# Shaping a minibinder against a 2OG-Fe(II) oxygenase

A tryptophan on a β-strand is the landmark of this site, which belongs to a 2OG-Fe(II) oxygenase from an Alphaproteobacteria bacterium. The binder is a 71-residue miniprotein.

Target: MIARASTGMTRATVNNPLTGKAERVDSVRTNSQAQFPFAKLDVVMMLIKARMAAVSGIPVEGFEPPMVLHYAVGEEYRPHFDFFDLAVPGQAHIVAQAGQRVATFLVTLNDDFDGGETDFPRLNVRWRGKKGDALLFFNVDGANRPDPKTLHAGLPPTRGEKWLLSQWIRRPR

Starting binder: MTVTVEVFDGDDTRTGTGELDDDEEEADIEVELDDDDLRFRARKNDDGSTTIYEEDVPADRSPVIAFHRDD

Here is the predicted structure of the unmutated complex.
Amino acid sequence: MIARASTGMTRATVNNPLTGKAERVDSVRTNSQAQFPFAKLDVVMMLIKARMAAVSGIPVEGFEPPMVLHYAVGEEYRPHFDFFDLAVPGQAHIVAQAGQRVATFLVTLNDDFDGGETDFPRLNVRWRGKKGDALLFFNVDGANRPDPKTLHAGLPPTRGEKWLLSQWIRRPR
Amino acid sequence: MTVTVEVFDGDDTRTGTGELDDDEEEADIEVELDDDDLRFRARKNDDGSTTIYEEDVPADRSPVIAFHRDD
């Protein structure tokens, strides 16, 4: 998986809150990403089923193509939300077209690095898995409202490099 | 094989485990919280993957859950 993703790596982007377009913003995000479309992993299939009953049964069409994320020493993704804010017209358009990101599923692809935790400052959670471990978080609460407790960051590795698989899960329209 | 579920509950981490032995195709995993329990079920698939189900519609509990599988 990592070898296939390495040939497609580009500087990761963030959504511009004024336009809704993906942009490179180094003060916010300095890691790299590659789209890994239609990848099926045992762990991804495991966790997609775990929440579907809670959010009205999300079919496969609600899954974005998984992304492979890479962090070199010192690279980071500063605190952010994965959900879209409907008060922002560009993000409201994304939600109207393809649905809200109700869940995020991360798979640790390697563990031969130091630092590089996934940090949830509002939950006092700082997580770093071993290879093959997964983290699931729900971007919306039980009332389908964006959950601000899910503010999170990709902290920089201090040695080695970090590889993750990220799967964003949308509630289909 | 052991499947472990970690639930982050405030400053605490709560865990539950389930065993998928040679004869066991499914295992229950129960995570005890102060006010309630969360129940998961793990199932071995034909392709060697593992499926984990959450048995009930979750209440507003911790939004963050970790999973790992030991050989």

All structures and binding changes here are computed, and none has been checked by measurement.

At the start, the binder's Phe8 and Ala66 rest against that tryptophan, Trp127. The binder's sixth strand forms backbone hydrogen bonds with target Ala134 and Leu136, while its fifth strand lies near target Ala50. Mutations always refer to the binder.

## Trial 1: Y53I+V64I+H68R

Carrying Y53I+V64I+H68R, the binder is predicted to attach more firmly than the starting design. On strand six, Val64 touches target Phe120, Leu135 and Phe137. Ile64 trades Phe137 for target Leu123 and Val125, so its extra carbon plausibly covers this greasy patch better. Arg68 adds a salt bridge to target Asp133, and Ile53 settles against target Lys49, which the tyrosine only grazes.

Strand five also gains backbone hydrogen bonds to target Met45 and Leu47, although binder Glu54 loses its salt bridge to target Arg51. The three mutations share the credit and go forward as the running best.

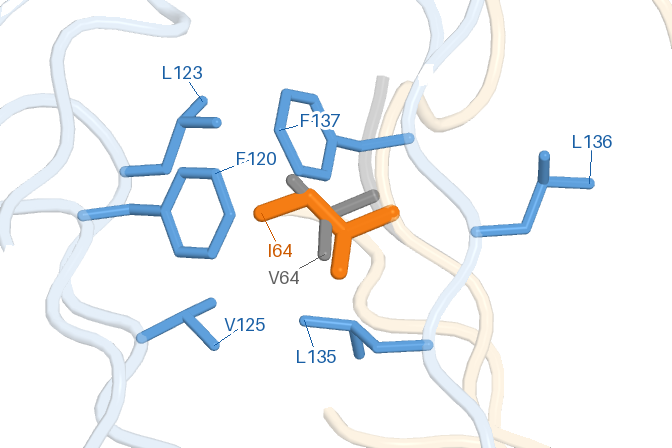
V64I, with the old side chain gray, the new one orange, and target residues including Phe120, Leu123, Val125 and Leu135 blue. Each close-up shows one of several predicted models, with close polar atoms joined by dashes; only those that persist from model to model count as bonds in the text.

## Trial 2: F8L+I52H+E54D+R68L

The binder bearing F8L+I52H+E54D+R68L is expected to engage far less tightly than the running best. No reliable pose emerges, so I can only reason from the old contacts. Leu68 cannot form the salt bridge to target Asp133, Leu8 removes the ring beside target Trp127, and His52 puts a polar group where isoleucine meets target Val44 and Met46.

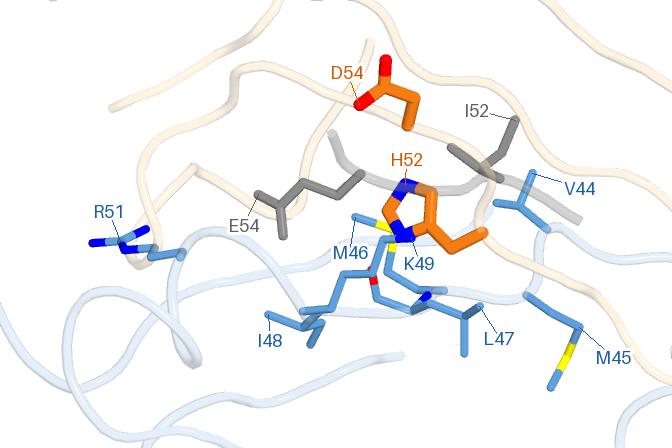
I52H and E54D, laid onto the earlier pose beside target Val44, Met46 and Leu47.

## Trial 3: E6D+E54I+P63L+R68K

The way I see it, E6D+E54I+P63L+R68K is a predicted gain for binding. On strand five, Glu54 touches target Met46 and bonds to the backbone of target Leu47. In the shifted pose, Ile54 lies against target Ile48 and bonds to the backbone of target Lys49. A hydrophobic, strand-favoring residue probably suits this stretch, though its effect is not isolated.

Leu63 lacks the proline's backbone bond to target Phe138, and the bonds to target Met45 and Leu47 go too. However, binder Ser62 now meets target Leu123 and Lys149 and hydrogen-bonds to target Asp147. Lys68 touches target Asp133 without the salt bridge, and Asp6 makes no lasting contact. This becomes the running best.

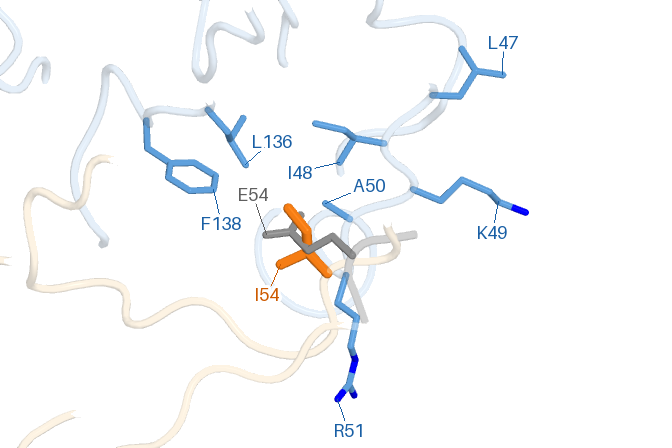
E54I beside target Ile48, Lys49 and Ala50.

## Trial 4: I53F+I54V+L63R

With I53F+I54V+L63R, the binder is modelled to hold on less firmly. Phe53 only brushes target Lys49, where isoleucine sits snugly, which may explain the loss. Val54 keeps the old contacts and adds target Ala50, while Arg63 stays as peripheral as the leucine. New contacts appear elsewhere too, a reminder that more contacts need not mean a better design.

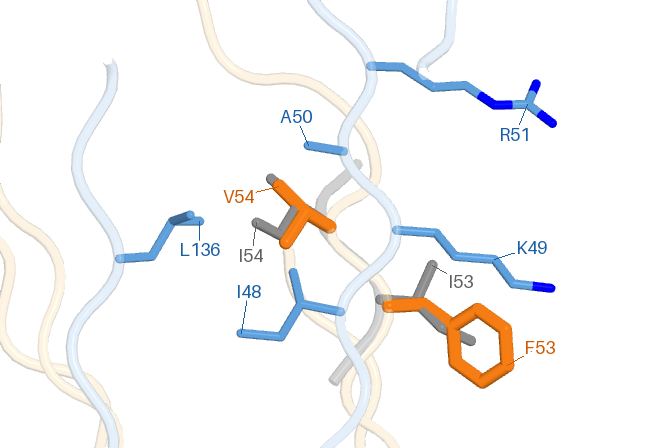
I54V and I53F near target Ile48, Lys49 and Ala50.

## Trial 5: I53V+E55Q+A59N+A66L

The I53V+E55Q+A59N+A66L variant is computed to engage much less tightly than the running best. Leu66 still touches target Trp127, but the pose moves and binder Phe8 loses that ring, suggesting that bulk at 66 crowds it out. Val53 slides from target Lys49 to Ala50 and Arg51, and Gln55 loses the backbone hydrogen bond to that arginine. Asn59 preserves the loop's bond to target Gly142.

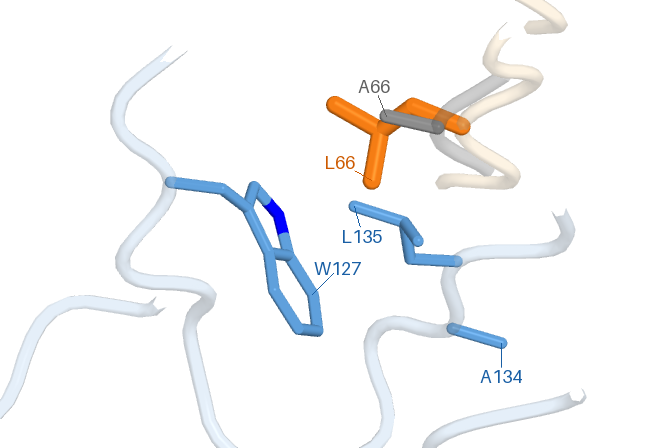
A66L beside target Trp127, Ala134 and Leu135.

## Trial 6: V57L+L63I+I65V+R69H

I read V57L+L63I+I65V+R69H as a large predicted loss. Val65 keeps the backbone bond to target Leu136 but gives up the packing against it. Leu57 still meets target Phe138, Ile63 remains marginal, and His69 picks up target Gly132. The binder shifts, and its Ala59 loses the bond to target Gly142. Apparently even mostly conservative swaps can together unsettle the fit.

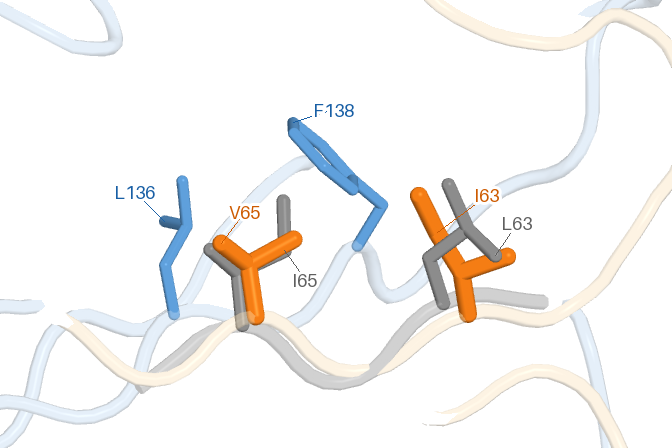
I65V and L63I with target Leu136 and Phe138.

## Trial 7: I54F+A66M+K68Q

Carrying I54F+A66M+K68Q, the binder is predicted to attach far less firmly. Phe54 reaches target Ala50 and Leu136 but abandons Ile48 and the backbone bond to Lys49. Gln68 stays against target Asp133 with no charge to complement it. Met66 touches target Trp127 while binder Phe8 again loses it, supporting the crowding idea.

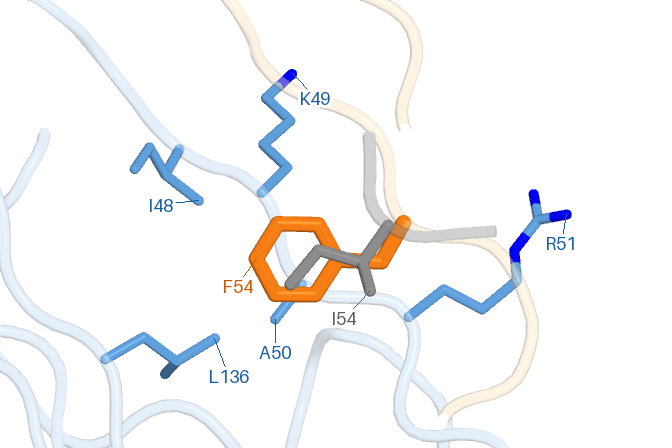
I54F among target Ile48, Lys49, Ala50 and Leu136.

## Trial 8: D11R+I53T+E55Y+K68L

The binder bearing D11R+I53T+E55Y+K68L is expected to engage far more loosely than the running best. The pose changes, and none of the new residues holds a lasting contact. Positions 53, 55 and 68 let go of target Lys49, Arg51 and Asp133, respectively, so the damage seems to span both interface strands.

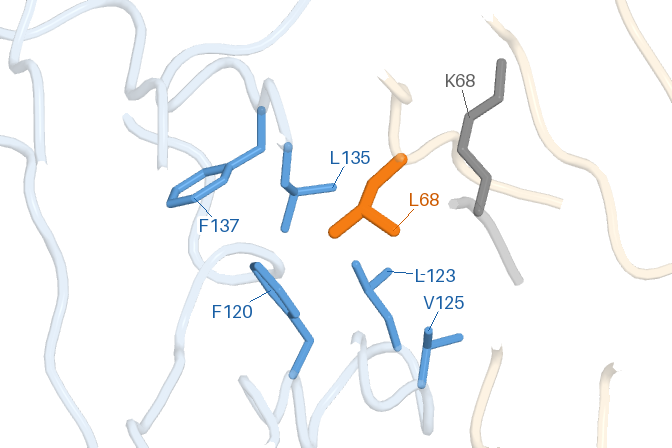
K68L, with the old binder laid onto the new pose and target Phe120, Leu135 and Phe137 among the residues drawn.

## Trial 9: T50S+E55A+I65L+F67W

To my eye, T50S+E55A+I65L+F67W is a major computed loss for binding. In the running best, Ile65 and Phe67 pair with target Leu136 and Ala134 through the backbone and add side-chain packing. Tryptophan may be too bulky here, and leucine favors strands less than isoleucine, but there is no trustworthy pose to check this against.

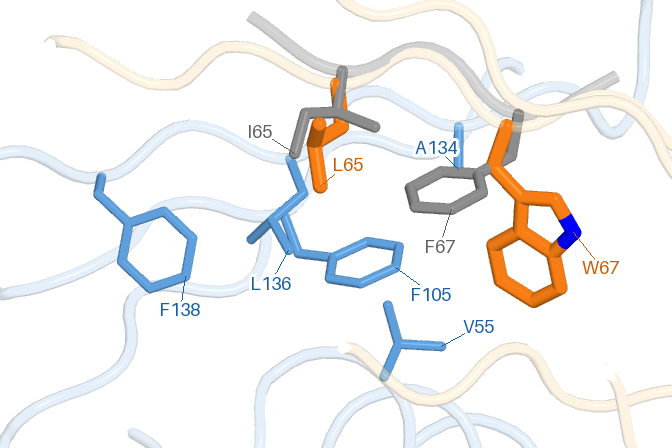
F67W and I65L near target Phe105, Ala134 and Leu136.

## Trial 10: D47L+I53W+I64Y

With D47L+I53W+I64Y, the binder is modelled to hold on much less firmly, and its placement is uncertain. Ile64 in the running best nestles among target Phe120, Leu123, Val125, Leu135 and Phe137, probably a poor home for tyrosine's larger ring and hydroxyl. Trp53 also adds bulk by target Lys49, whereas binder Asp47 has no stable contact to lose.

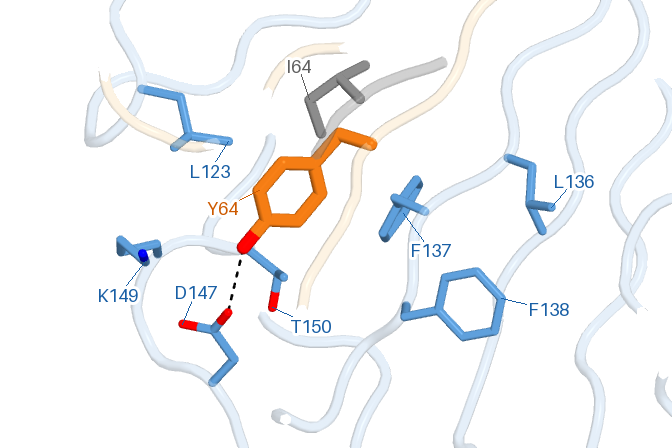
I64Y with target Leu123, Phe137 and Lys149.

## Trial 11: G10I+D47V+I52D+V57Y

The G10I+D47V+I52D+V57Y variant is predicted to engage far less tightly than the running best. It yields no dependable complex, so contacts cannot settle the cause. Asp52 would bring a charge near target Leu47 and Ile48, Tyr57 enlarges a loop residue resting on target Phe138, and replacing Gly10 could strain its loop.

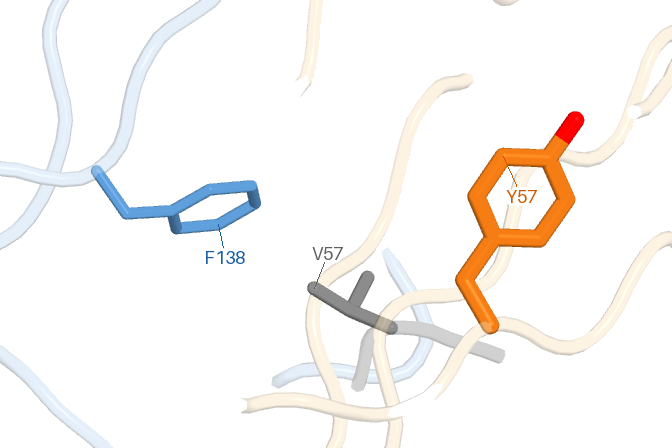
V57Y, laid onto the earlier pose beside target Phe138.

## Trial 12: T51I+I65L+F67M

As I see it, T51I+I65L+F67M is a predicted loss for binding. Met67 retains the phenylalanine's contacts and adds target Met46, Phe105 and Leu135. Leu65 keeps its hold on target Leu136, and Ile51 sits closer against target Leu47. Binder Ser62 does lose target Lys149, but the contacts do not really explain this result.

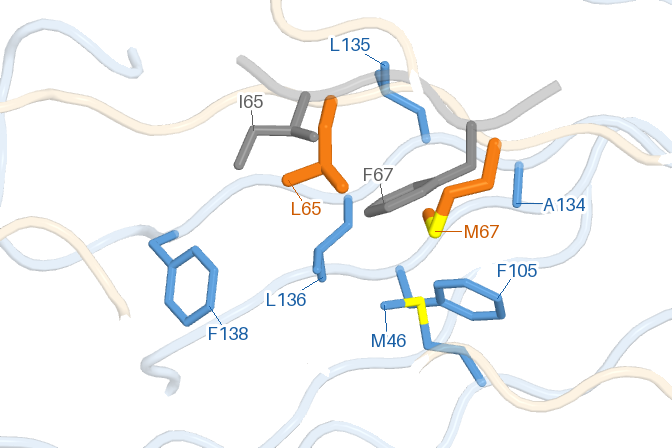
F67M and I65L among target Met46, Phe105, Ala134 and Leu136.

## Trial 13: S62W+L63W+F67L

Carrying S62W+L63W+F67L, the binder is expected to attach far less firmly, and no convincing pose results. Trp62 replaces the small serine that hydrogen-bonds to target Asp147, and adjacent tryptophans may overfill this loop. Leu67 also removes the ring lying on target Ala134 and Leu136.

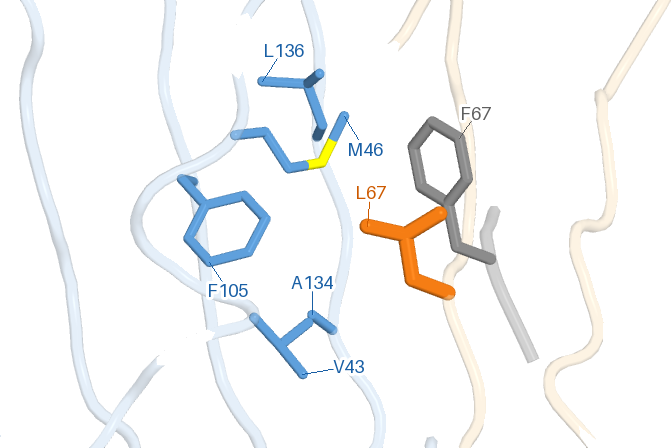
F67L near target Phe105, Ala134 and Leu136.

## Trial 14: G10L+I54W+A59N+A66I

The binder bearing G10L+I54W+A59N+A66I is computed to engage much less tightly than the running best. It cannot be placed reliably. I suspect the added bulk at 54, beside target Ile48, and at 66, beside target Trp127, since enlarging those residues accompanies earlier losses too.

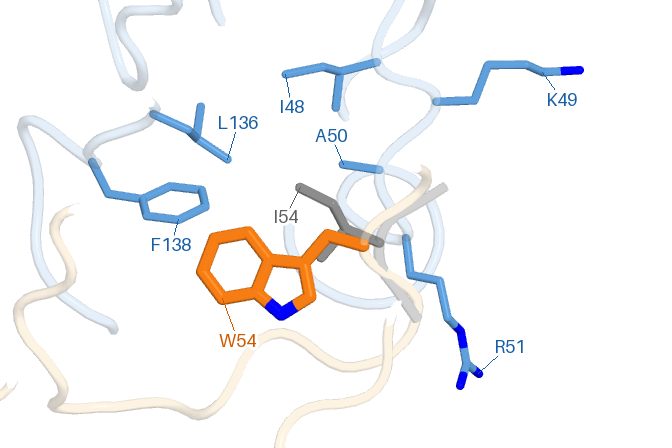
I54W, laid onto the earlier pose near target Ile48, Lys49 and Leu136.

## Trial 15: F8K+L63I+I65F

I count F8K+L63I+I65F as a large predicted loss. Lys8 keeps target Val125 but loses Trp127, as does binder Ala66. Phe65 holds target Leu136 and adds Phe138, while Ile63 stays at the fringe. Uncovering the tryptophan plausibly outweighs the new aromatic contact.

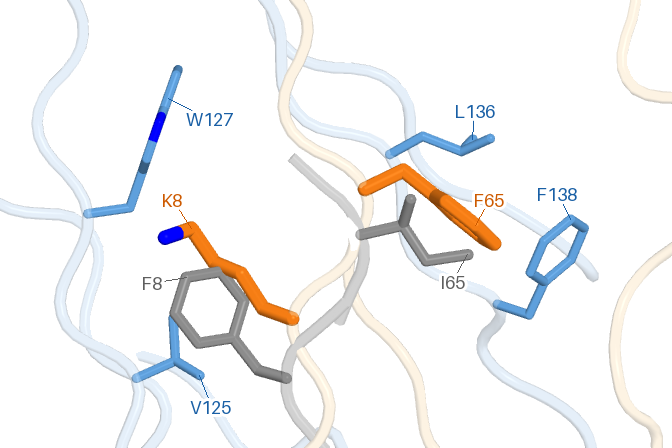
I65F and F8K with target Val125, Trp127, Leu136 and Phe138.

## What this target wants

The overall best is the trial 3 design, predicted to bind far better than the start, from which it differs by E6D+Y53I+E54I+P63L+V64I+H68K.

Final binder: MTVTVDVFDGDDTRTGTGELDDDEEEADIEVELDDDDLRFRARKNDDGSTTIIIEDVPADRSLIIAFKRDD

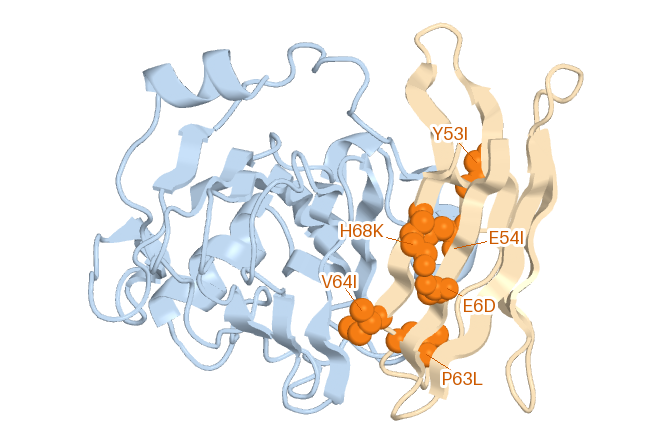
The final complex, with the target pale blue, the binder pale orange and side chains that differ from the start as orange spheres.

Because mutations always come in groups here, preferences at single positions are inferences. The predictions favor backbone pairing, from binder Ile65 and Phe67 to target Leu136 and Ala134 and from binder Ile54 to target Lys49, supported by medium-sized hydrophobic side chains. Isoleucine is favored at 53, 54 and 65, and at 64 in the patch around target Phe120, with phenylalanine at 67.

They also favor binder Phe8 with a small Ala66 against target Trp127, and a positive residue at 68 beside target Asp133. In the binder's loops, Glu55, Val57, Ala59 and Ser62 supply contacts to target Arg51, Phe138, Gly142 and Asp147, respectively. The predictions argue against aromatics at 53, 54 or 64, extra bulk at 62 or 66, and giving up the ring at 8.